Editing a minibinder against a bacterial 6-carboxy-5,6,7,8-tetrahydropterin synthase

The target, 6-carboxy-5,6,7,8-tetrahydropterin synthase, had this sequence: MSYTIKIRQRFSAAHFLRSYKGKCESIHGHNYIVEVCLRGDKLKKIGLLYDFNEVKEAIKKILPDHQLLNKTLSFNPTCENLARYFYDKLKKNYPVTKVTVWETLDTGAEYEE

The 89-residue binder started as: GEEDDFEELIVLLFAGGGNVDFDVVFEALEGLSDEELEKLMEDFIEENNVSEEQVQKMRKKYQNNPKYQKLYRRFRRVYRRYRRRRRQQ

The target site centered on a loop running from K23 to I27 and a strand from H28 to N31. Around them lay S12 to A14, F16, R18, H66 to L68, K71, T104 and D106. All structures and binding effects described here came from computation, not from experiment. Each step edited the parent sequence, meaning the best design so far, and was compared with it.

The first step made the edits L12P, A28N, E36D and D43P, and predicted binding was greatly reduced. The variant could not be placed reliably on the target. Two prolines had entered helices, a polar side chain had replaced the alanine against target Q67 and L68, and the acid paired with target K71 had been shortened. Any of these could have contributed, and the parent sequence stayed.

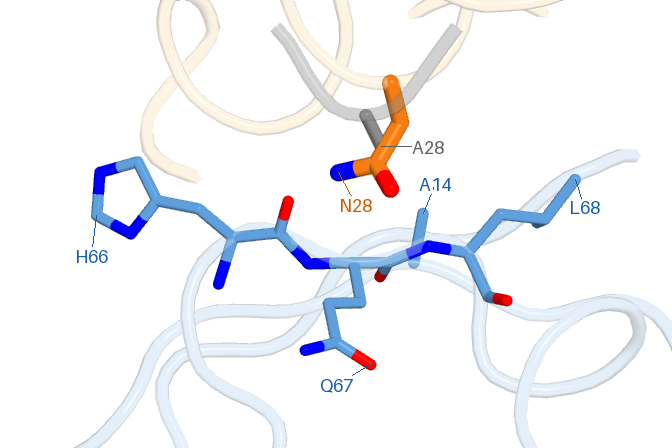
A28N is shown near target A14, H66, Q67 and L68, with the old side chain gray, the new one orange and target residues blue. Dashes in these pictures mark polar contacts in a single prediction; the text counts only contacts that most of the models share.

Next came L13S, A15Q, A28Y and L40W, a combination expected to be a much weaker binder. Again, no dependable binding arrangement emerged. Binder L40 had rested against target F16, I27 and L68, so tryptophan there, like tyrosine at 28, may have been too bulky. The edits were not tested separately, and all were dropped.

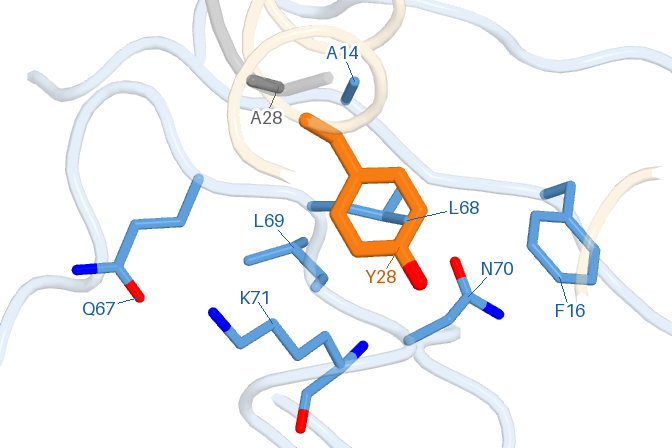
A28Y is overlaid on the earlier pose, near target A14, F16 and Q67 to K71.

With L13M and E47Q, predicted affinity increased. In the first helix, M13 kept the backbone hydrogen bond to target I27 and added nonpolar contact with it, as did binder F14. At loop position 47, glutamate had made no lasting contact, whereas glutamine lay against target K23 and C24 and hydrogen-bonded to the C24 backbone. Its amide can donate a hydrogen bond, which a carboxylate cannot. Either edit could have helped, and both entered the parent sequence.

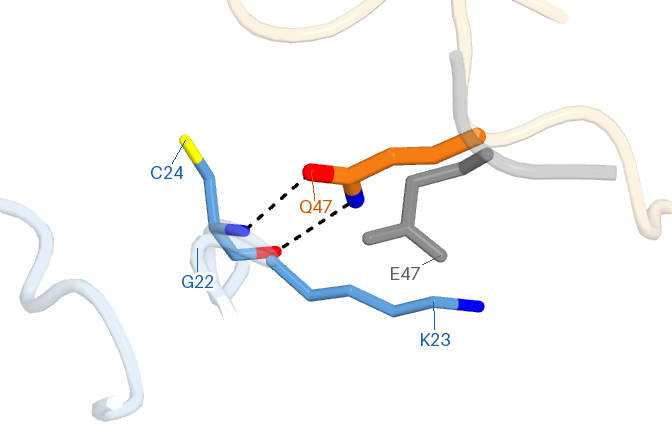
E47Q is shown beside target G22, K23 and C24.

V20S, made alone, was predicted to bind more tightly. This loop valine had leaned on target G29, H30 and N31. Serine instead contacted target H28 and hydrogen-bonded to the G29 backbone, while binder D21 gained hydrogen bonds to target G29 and N31. The small polar residue apparently let the loop settle along the strand, outweighing a lost bond between binder G16 and target S26. The edit was kept.

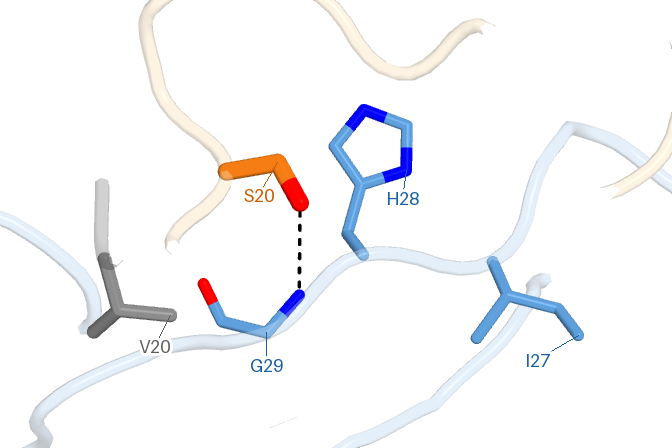
V20S is shown with target I27, H28 and G29, the old binder overlaid on the new pose.

The following step, G16H with D21Q, was expected to hurt. Histidine made fuller contact with target S26 than glycine had, but Q21 merely rested against target G29, without the two hydrogen bonds of D21. Losing those bonds was a plausible cost, though replacing a loop glycine may also have mattered. Neither edit was retained.

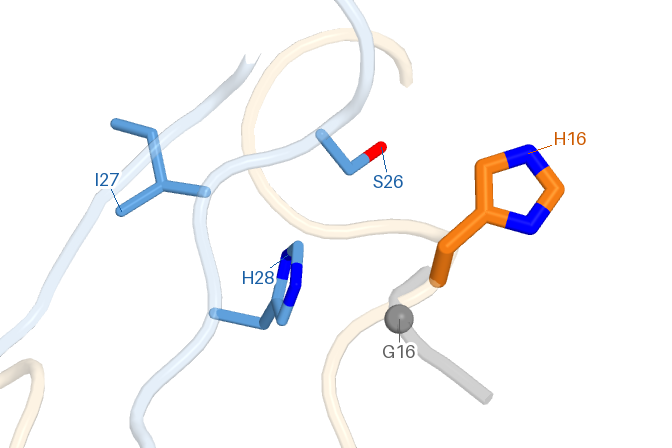
G16H is shown next to target S26, I27 and H28.

D43G and F44M, in the third helix, gave a design predicted to bind more weakly. Glycine gave up the salt bridge to target R18, and methionine only grazed target F16, C24 and I27, where the phenylalanine ring had fitted closely. With a charge pair and an aromatic contact gone together, their shares could not be separated. The parent sequence stood.

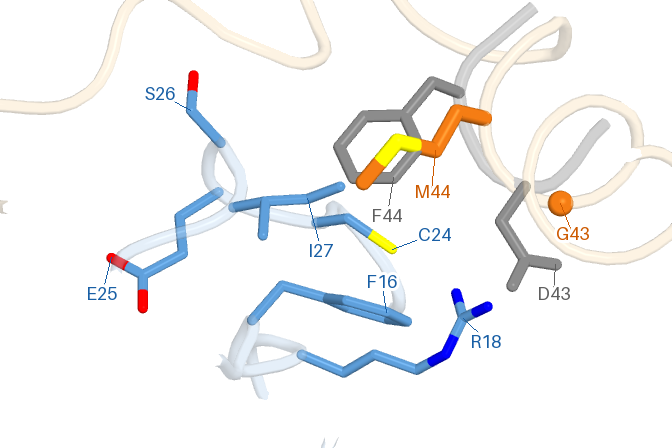
F44M and D43G are shown with target F16, R18 and C24 to I27.

For E36Q with F44K, predicted affinity decreased sharply. Neutral Q36, also in the third helix, lost the salt bridge and all lasting contact with target K71. K44 hydrogen-bonded to the backbone of target E25 but abandoned the ring's contacts, and binder M13 and F14 came away from target I27. One new polar bond seemed poor compensation, and the pair was discarded.

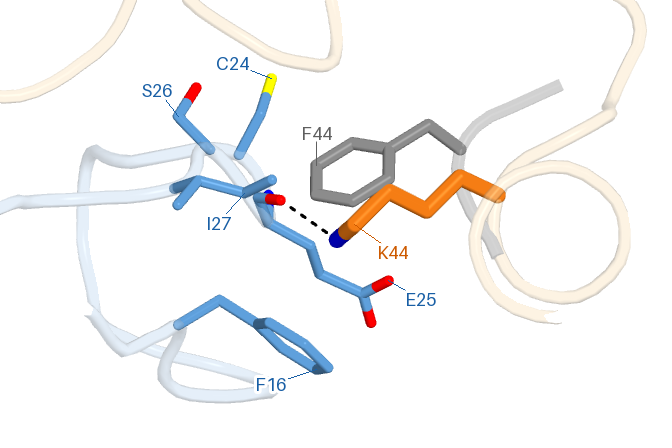
F44K is shown near target F16 and C24 to I27.

The edits A15H and V25A were expected to make a far weaker binder. Loop position 15 only brushed target S26, before and after. In the second helix, V25 had touched target I27 and H28, but alanine reached only I27, and binder L40 lost its own contact with I27. Thinner nonpolar coverage may have been responsible, although the histidine could not be ruled out. Both were set aside.

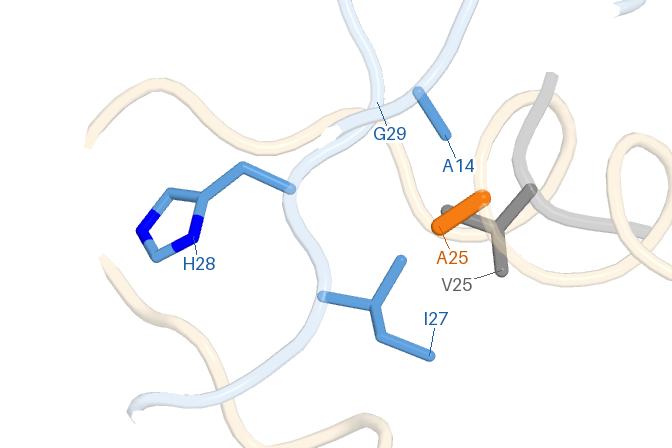
V25A is shown with target A14, I27, H28 and G29.

Then came L12N, A15G, N19D and A28I, and predicted binding was improved. In the second helix, A28 had been touching only target Q67, while isoleucine reached A13, A14, H66, Q67 and L68. This suggested a hollow with room for a branched nonpolar side chain. N12 lost a backbone hydrogen bond to target S26, but binder G16 and G17 gained bonds to S26 and H28, perhaps helped by the flexibility of G15. D19 kept contact with target T104, lost a bond to H30 and came close to the like-charged D106. All four joined the parent sequence, though none could be credited alone.

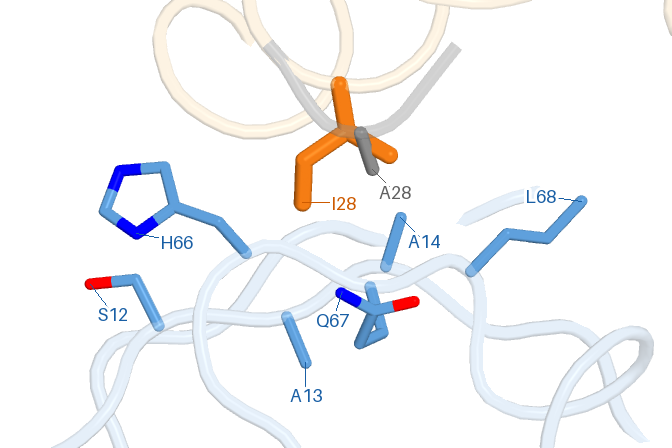
A28I is shown among target S12 to A14 and H66 to L68.

F14Y with D19S was predicted to bind much more weakly, and the modelled complex became too uncertain to interpret. Serine removed the acid near target D106, which might have seemed useful, but D19 had also contacted T104. Tyrosine added a hydroxyl to the ring that had lain against target I27. The cause remained unresolved, and neither edit was kept.

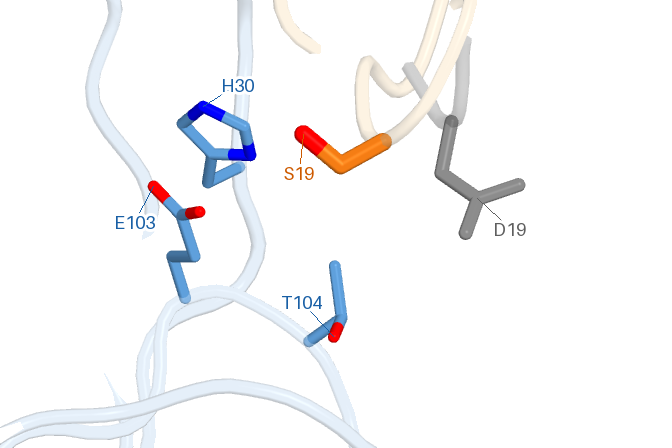
D19S is shown near target H30, E103 and T104.

After D43Q and Q56E, predicted affinity fell steeply. Position 56, in the fourth helix, had no sustained target contact in either form. Q43 lost the salt bridge to target R18 and only skimmed F16, making the missing charge at 43 the likelier cause. The parent sequence was unchanged.

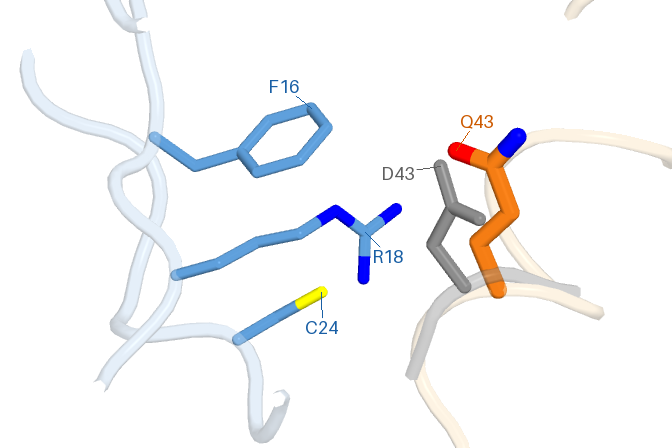
D43Q is shown with target F16, R18 and C24.

V11T was expected to hurt substantially and was rejected. Neither residue at this first-helix position held a target contact, so direct interactions did not explain the result. Elsewhere, binder F14, G17 and L40 lost contacts with target I27, H28 and L68, respectively, hinting at a shift within the binder.

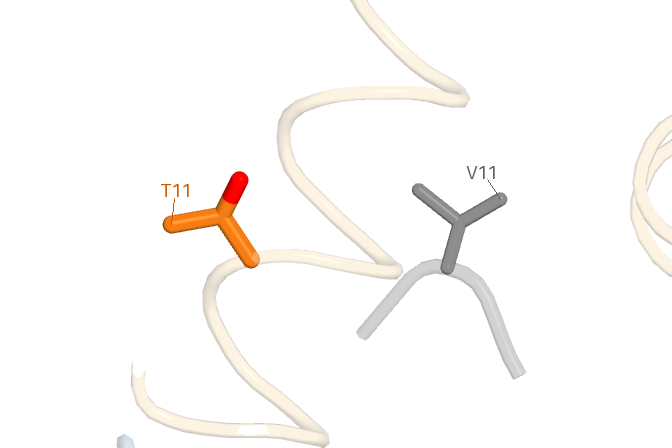
V11T is shown with the old binder overlaid on the new pose and no target residue close enough to draw.

With Q47W, predicted binding was strongly reduced. Tryptophan lay against target G22 and K23 but lost both the contact with C24 and the hydrogen bond to its backbone. That well-placed bond appeared to be worth more than a larger surface, and glutamine stayed.

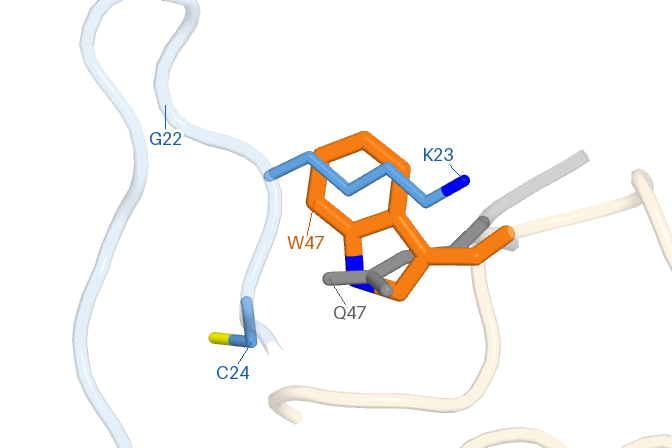
Q47W is shown beside target G22, K23 and C24.

G17A gave a design expected to be a much weaker binder. The loop's backbone hydrogen bond to target H28 disappeared, and binder F14, D19 and D43 lost contacts too. Glycine can adopt backbone angles that alanine disfavors, so one methyl group may have reshaped the loop. Glycine was retained.

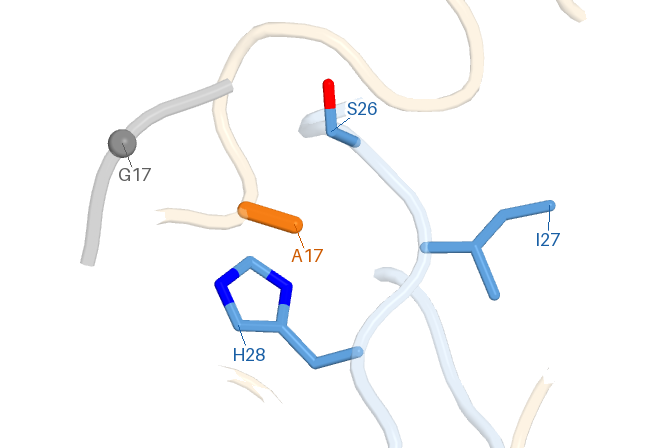
G17A is shown with target S26, I27 and H28, the old binder overlaid on the new pose.

For E36K, predicted affinity decreased greatly, and no trustworthy complex was obtained. The edit replaced the acidic partner of target K71 with another positive charge, probably turning attraction into repulsion. It was discarded.

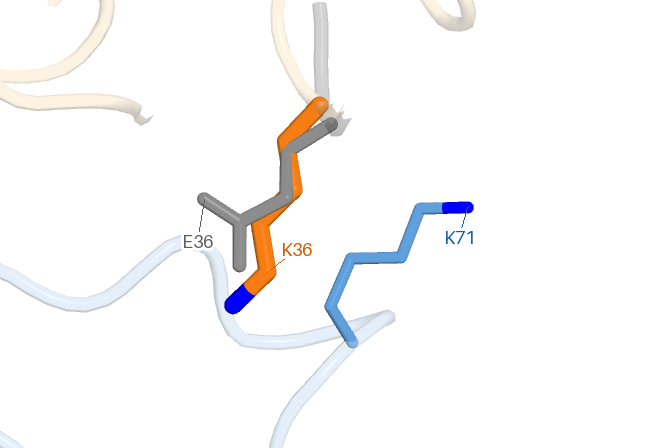
E36K is shown with target K71.

E36P was also predicted to bind far more weakly, with no reliable placement, and was dropped. Proline could not form the salt bridge to target K71 and may have distorted the helix. Every replacement tried at 36, alone or with other edits, had removed or shortened the acidic side chain, suggesting that both charge and reach mattered.

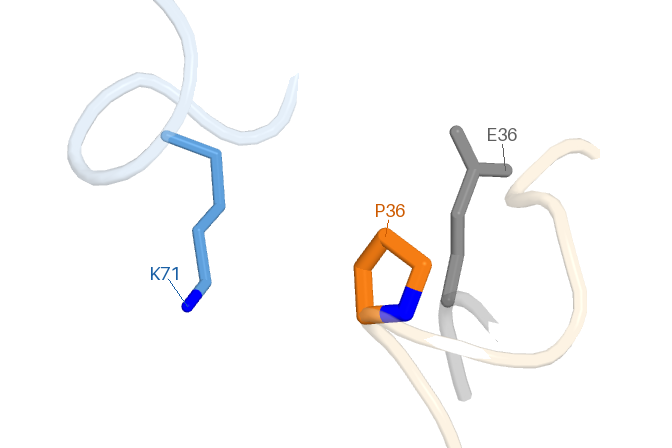
E36P is shown with target K71.

The best design overall carried L12N, L13M, A15G, N19D, V20S, A28I and E47Q. It had a confidently modelled interface and was predicted to bind much more tightly than the start. Its sequence was: GEEDDFEELIVNMFGGGGDSDFDVVFEILEGLSDEELEKLMEDFIEQNNVSEEQVQKMRKKYQNNPKYQKLYRRFRRVYRRYRRRRRQQ

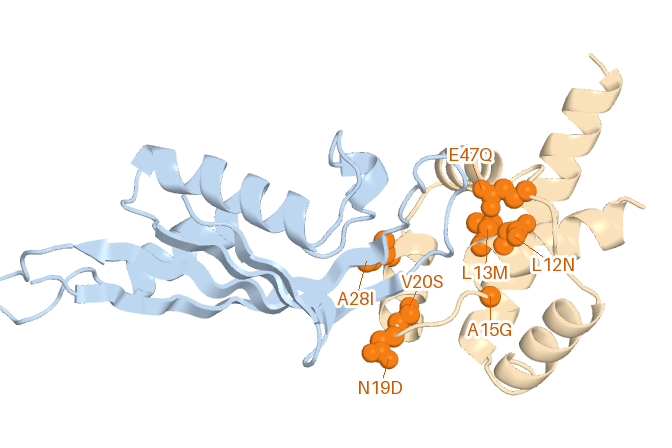
The whole final complex is shown with the target pale blue, the binder pale orange and side chains differing from the start as orange spheres.

The predictions favored a binder that covered the target's nonpolar patches: M13, F14, V25, L40 and F44 around target I27, with the last two also on F16, and I28 between target A13, A14 and H66 to L68. They favored small loop residues, namely G16, G17, S20 and D21, hydrogen-bonding along target S26 to N31. At the edges, they favored acids at 36 and 43 for target K71 and R18, and a glutamine at 47 for the backbone of target C24. Several of these preferences rested on combined edits. The changes to avoid, by these predictions, were removing those acids, enlarging G17 or Q47, thinning the nonpolar contacts, putting proline in the helices and making V11 polar, even though it held no target contact.